Side-Chain Swaps in an Antibody Fv Directed at a ThiamineS Protein

The target was a ThiamineS protein from Bacillota. Its site spanned an arginine-bearing stretch near the N-terminus, a neighbouring face of strands and loops, and the C-terminal tail.

Target sequence: MTIYLPTPLRRHAGGAREVEVSGSTIREVFTGLKENYPDLASQLWDDEADDLKKYLSVFLNDENVRNLQGPDTPVGEKDEISVIPAIAGGSR

Starting antibody Fv: VH: QVQLVQSGAEVKKPGSSVKVSCEASGVTYKRFISSWVRQAPGQGLEWMGGIFLNAGTTNYAQKFQGRVTITADGLTSTVYMELSRLRSEDTAVYFCARIFLNPRDPDFYFDIWGQGTMVTVSA VL: DIQMTQSPSSLSASVGDRVTITCRASQSILDGFNWYQQKPGKAPSLLIFSDDKLESGVPSRFSGSGSGTDFTLTISSLQPEDFATYYCQQANVSPMTFGQGTKVEIK

All structures and binding effects described here were predicted by computation, and none was measured. Antibody residues carry H: or L: for the heavy or light chain, numbered sequentially along each, while target residues have no prefix. Each design was built on the best one so far, called the parent sequence, and compared with it.

The first design carried L:D31E, lengthening a CDR-L1 aspartate that formed salt bridges with R10 and R17. The swap was predicted to make the antibody bind worse and was dropped. Glutamate kept both bridges and lay against R17, but H:P106 and H:F108 lost their backbone hydrogen bonds to T7. Although other hydrogen bonds appeared, the extra length may have unsettled CDR-H3.

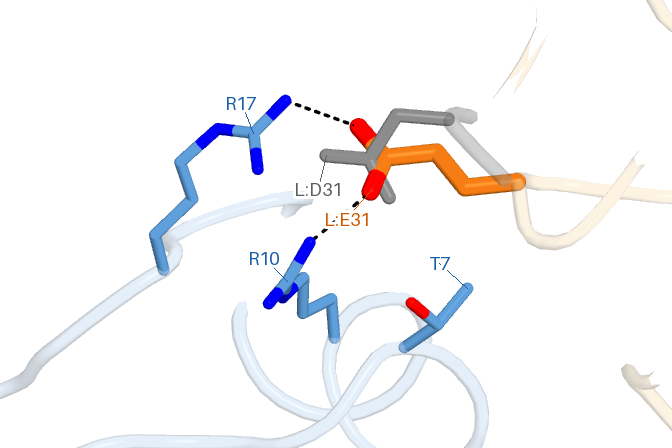
L:D31E beside T7, R10 and R17, with the old side chain gray, the new one orange and target residues blue. In every panel, a dashed line is a polar contact in that particular model; the text counts only contacts that most of the models share.

L:N92D altered a CDR-L3 asparagine that only grazed T7, P8 and R11. Predicted binding was higher, and the swap entered the parent sequence. The aspartate formed a salt bridge with R11, which also gained a hydrogen bond to the L:S28 backbone. Adding charge without bulk probably suited this arginine.

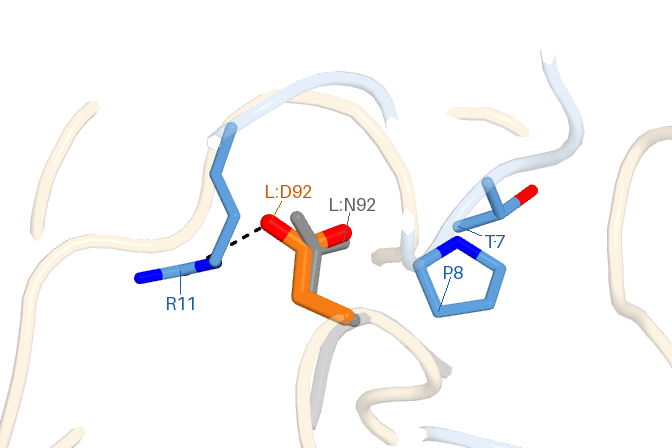
L:N92D beside T7, P8 and R11.

H:R31F replaced a CDR-H1 arginine that rested on F59 and paired with D62. The swap likely disfavored complex formation and was set aside. Phenylalanine contacted F59 and I84, but the salt bridge disappeared, as did the hydrogen bond from H:N54 to N64. The added nonpolar contact apparently did not repay those losses.

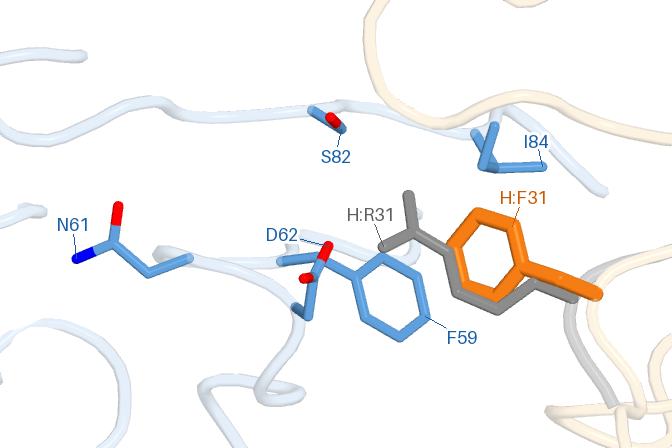
H:R31F among F59, D62 and I84.

L:L30D put an acid in place of a CDR-L1 leucine lying against R11. In the prediction this was a large setback, and leucine stayed. Aspartate still touched R11 and hydrogen-bonded to its backbone, but formed no salt bridge. Partly burying an unpaired charge beside L:D31 may have been costly.

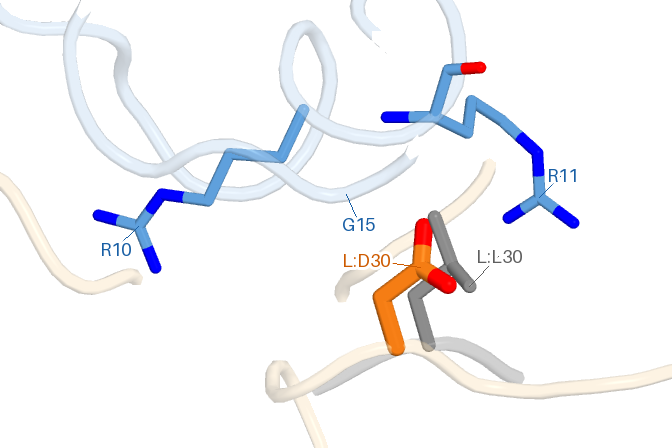
L:L30D near R10, R11 and G15.

The next design combined H:R31F, H:T57A and H:P106L. The arginine had engaged F59 and D62, the CDR-H2 threonine had touched Y55, and the CDR-H3 proline had met L5, P6 and the T7 backbone. Together the swaps made the antibody bind better in the model, and all were kept. H:F31 again covered F59 and I84, while H:A57 had no lasting contact. H:L106 retained proline's contacts, reached Y4 and added a backbone hydrogen bond to R10. Since H:R31F alone had fared worse, its companions presumably mattered, perhaps through leucine's broader packing, though neither was tested singly.

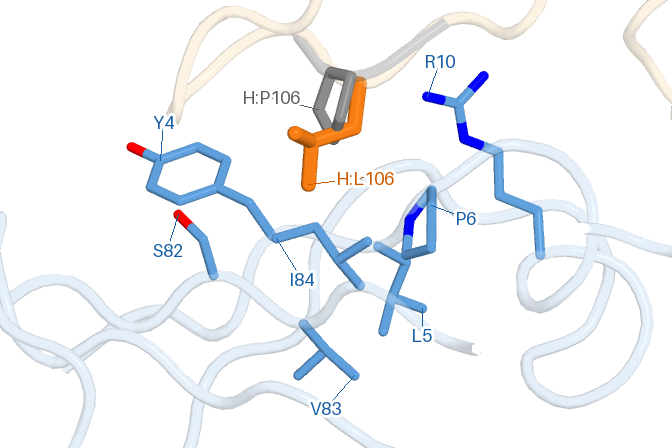
H:P106L among Y4, L5, P6 and R10.

H:P103R, L:G32V and L:S94T came together. The CDR-H3 proline's backbone had bonded to S82, the glycine had brushed T7, and the serine had rested on A88. Computed binding was lower, so the parent sequence stood. H:R103 added salt bridges to D62 and E80, L:V32 pressed on T7, and L:T94 bonded to the A88 backbone, while H:D105 lost its bridge to R17. The branched light-chain residues may have crowded the interface, but the contacts gave no clear cause.

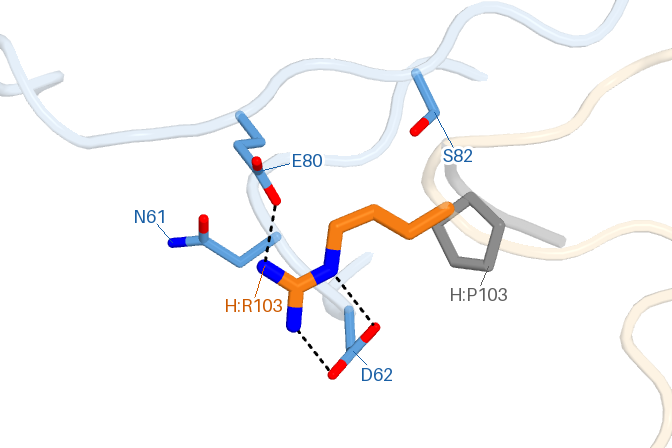
H:P103R near N61, D62, E80 and S82.

Another design joined H:I33R, H:D105N and L:S28M, whose original residues had respectively touched I87, paired with R17 and made a backbone hydrogen bond to R11. The set was predicted to disfavor complex formation strongly and was discarded. No reliable binding geometry emerged, so new contacts could not be assigned. Placing a charge against nonpolar I87 was one plausible cause.

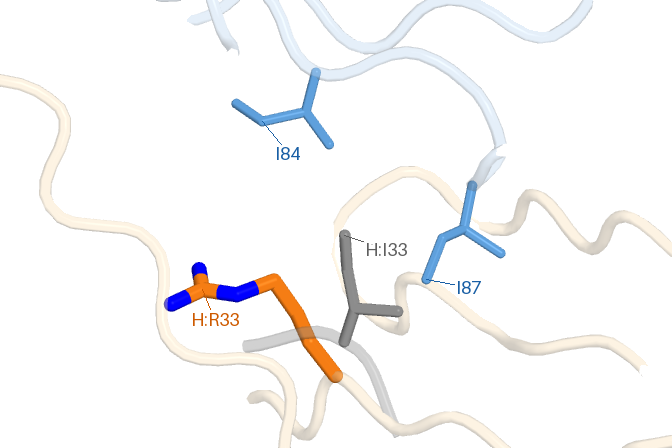
H:I33R near I84 and I87, superimposed on the parent sequence's pose.

H:R104Y, H:F108E and L:D92K changed an arginine that met Y4 and bridged to E80, a phenylalanine that covered P6, T7, P8 and I87, and the aspartate paired with R11. The computed result was a severe setback, and none was retained. The antibody could not be placed with confidence. Removing salt bridges, setting lysine by an arginine and charging a nonpolar contact could each have contributed.

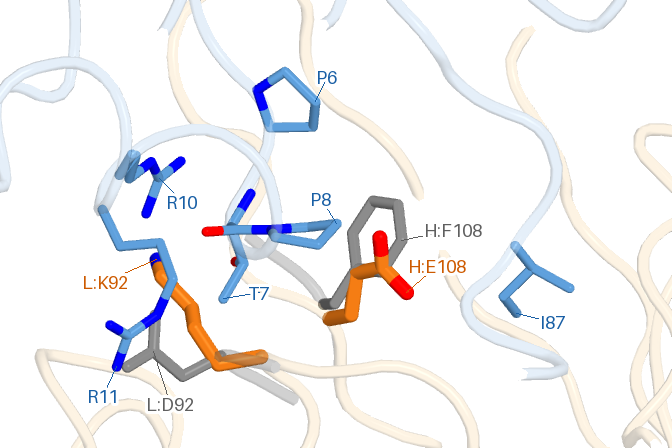
H:F108E and L:D92K near P6, T7, P8 and R11, overlaid on the parent sequence's pose.

L:P95D replaced a CDR-L3 proline that skimmed A88, G89 and G90. The antibody was predicted to bind about as before, and proline remained. Aspartate found no steady partner, suggesting that this position contributed little to holding the tail.

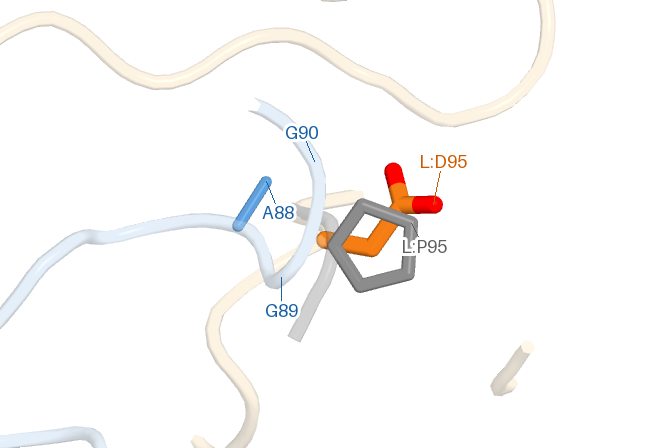
L:P95D beside A88, G89 and G90.

H:N59S, H:I99Q and L:L30I followed. The asparagine had contacted A86 and I87, bonding to the latter's backbone, the isoleucine had grazed I87, and the leucine had lain against R11. Modelled binding was lower, and the swaps were dropped. H:S59 kept the I87 contacts but lost A86, H:Q99 had no stable partner, and L:I30 still met R11. L:K53 also came near R17, so reduced packing or charge repulsion may have been responsible.

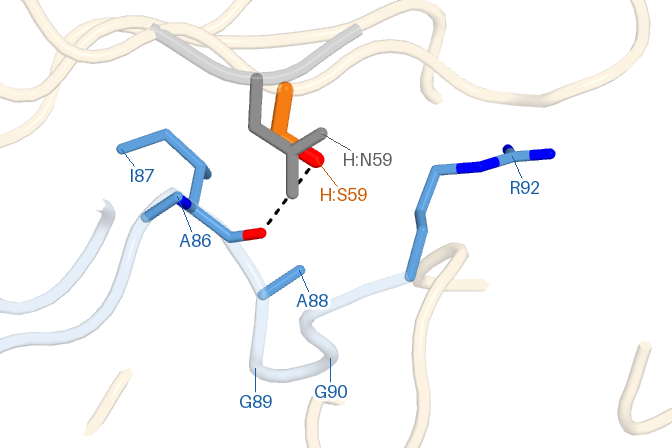
H:N59S beside A86, I87, A88 and G89.

H:F31W, H:F52I and H:D107N altered two phenylalanines on F59 and I84, the second also touching S57, and an aspartate bridging R10 and R17. The combination likely disfavored complex formation and was not kept. H:W31 added S82, while H:I52 left S57 and F59 for P85 and A86. H:N107 made only hydrogen bonds to the arginines, and H:D105 lost its bridge to R17. Weaker charge pairing and poorer coverage of F59 were both plausible reasons.

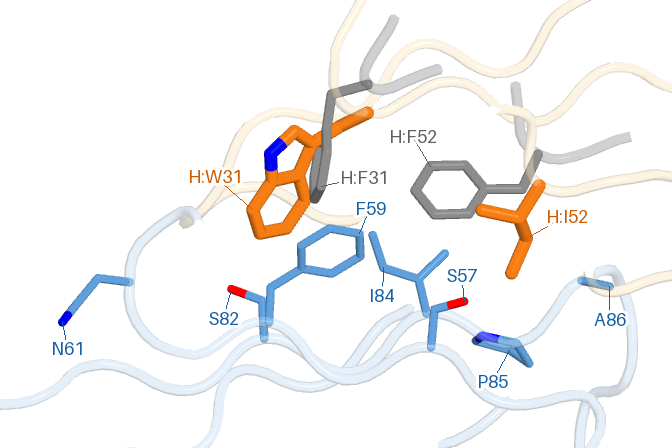
H:F52I and H:F31W around S57, F59, S82 and I84.

H:K30S, H:N54A and H:P103R replaced a lysine with no lasting contact, an asparagine resting on F59, and the proline whose backbone bonded to S82. The prediction amounted to an improvement, and all three joined the parent sequence. H:S30 remained unengaged and H:A54 still touched F59. H:R103 kept the backbone bond, lay along N61 and E80, and bridged to D62 and E80, although H:D105 lost R17. Pairing with that acidic patch probably helped, but the same contacts had appeared in an earlier setback, so the accompanying swaps evidently mattered.

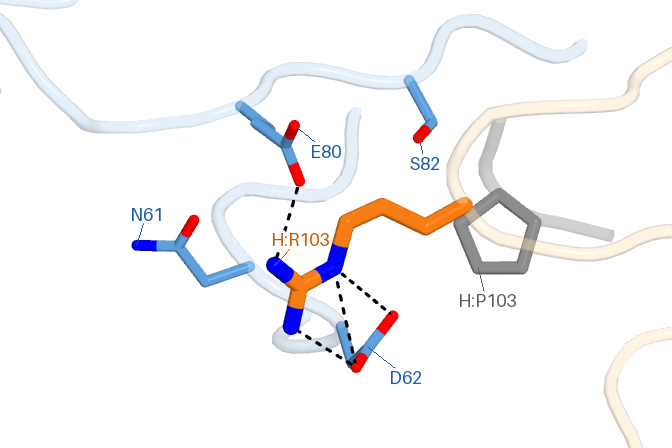
H:P103R with N61, D62, E80 and S82.

H:F108Y added a hydroxyl to the CDR-H3 ring lying over P6, T7 and P8. In the model it made the antibody bind much the same, and phenylalanine stayed. Tyrosine reproduced the packing and the backbone hydrogen bond to T7, so the hydroxyl seemed tolerated but unused.

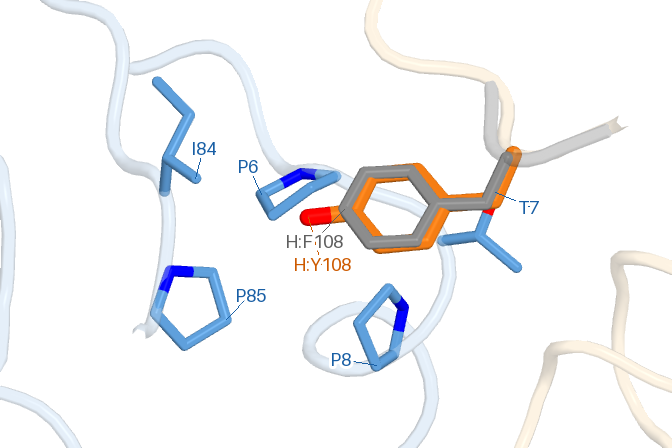
H:F108Y beside P6, T7 and P8.

H:F31L, H:R103H and H:D107E changed the ring on F59 and I84, the arginine paired with D62 and E80, and the aspartate paired with R10 and R17. Expected binding was far lower, leaving the parent sequence unchanged. H:L31 lost I84, and H:H103 touched F59 and hydrogen-bonded to D62 and S82 but formed no salt bridges. H:E107 kept both of its bridges. Losses on the strand face probably outweighed new contacts with the tail, though the longer acid may also have cost something.

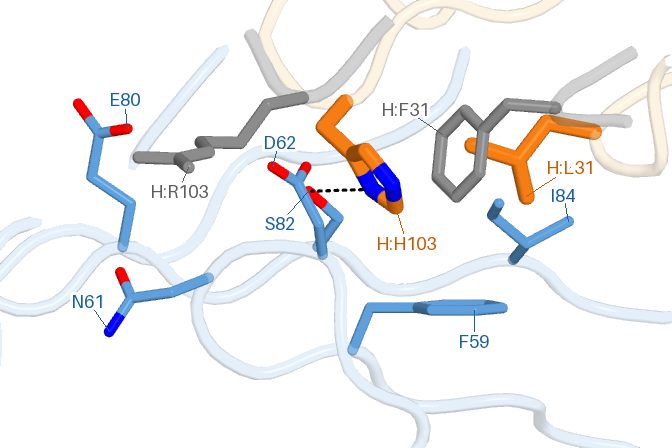
H:R103H and H:F31L among F59, D62, E80 and I84.

H:A57P replaced a CDR-H2 alanine in faint contact with S57, A86 and I87. It likely left complex formation about unchanged and was not adopted. Proline settled on A86 while H:A54 lost F59, possibly an even exchange.

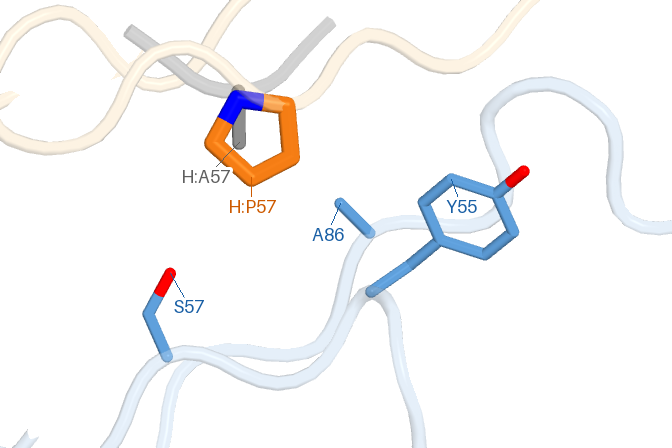
H:A57P near Y55, S57 and A86.

H:F52Y, H:F108L and L:L30P altered the ring on S57, F59 and I84, the ring on P6, T7 and P8, and the leucine against R11. The predicted outcome was a setback, and none was kept. H:Y52 and H:A54 lost F59, and H:L108 exchanged P6 for P85. L:P30 still touched R11, but L:V93 no longer did. Looser packing in several places may have outweighed the tail contacts gained by H:N59.

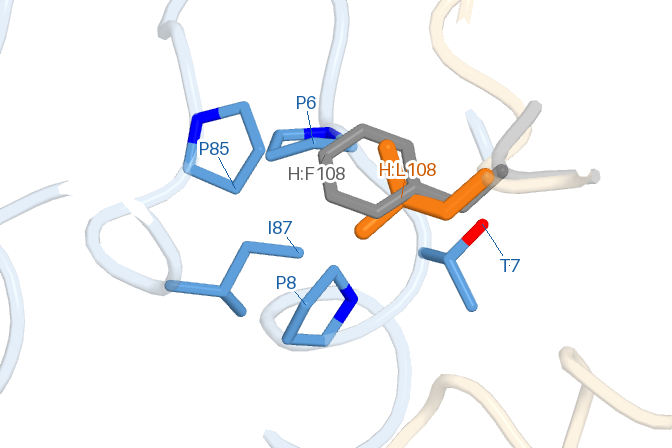
H:F108L among P6, T7, P8 and P85.

The best design overall carried H:K30S, H:R31F, H:N54A, H:T57A, H:P103R, H:P106L and L:N92D. It was predicted to bind far better than the starting antibody, with a confidently modelled interface.

Final sequence: VH: QVQLVQSGAEVKKPGSSVKVSCEASGVTYSFFISSWVRQAPGQGLEWMGGIFLAAGATNYAQKFQGRVTITADGLTSTVYMELSRLRSEDTAVYFCARIFLNRRDLDFYFDIWGQGTMVTVSA VL: DIQMTQSPSSLSASVGDRVTITCRASQSILDGFNWYQQKPGKAPSLLIFSDDKLESGVPSRFSGSGSGTDFTLTISSLQPEDFATYYCQQADVSPMTFGQGTKVEIK

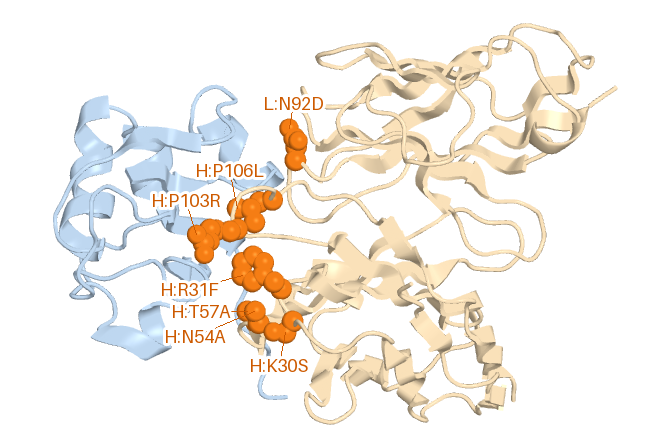
The final complex, with the target pale blue, the antibody pale orange and side chains differing from the start as orange spheres.

Taken together, the predictions favored matched charges around a nonpolar centre. Aspartates at H:107, L:31 and L:92 met the target's R10, R11 and R17, while arginines at H:103 and H:104 met the acidic patch of D62 and E80. Between them, phenylalanines at H:31 and H:52 covered F59 and I84, leucine at H:106 lay along Y4 to P6, and either phenylalanine or tyrosine served at H:108. Leucine suited L:30 against R11. Several of these preferences rested on combined swaps, and phenylalanine at H:31 was favored only in company.

The predictions argued against lengthening the acid at L:31 or placing one at L:30. Less directly, they also argued against charging the nonpolar positions H:33 and H:108, giving up the salt bridges at H:103, H:104, H:107 or L:92, and drawing H:52 away from F59.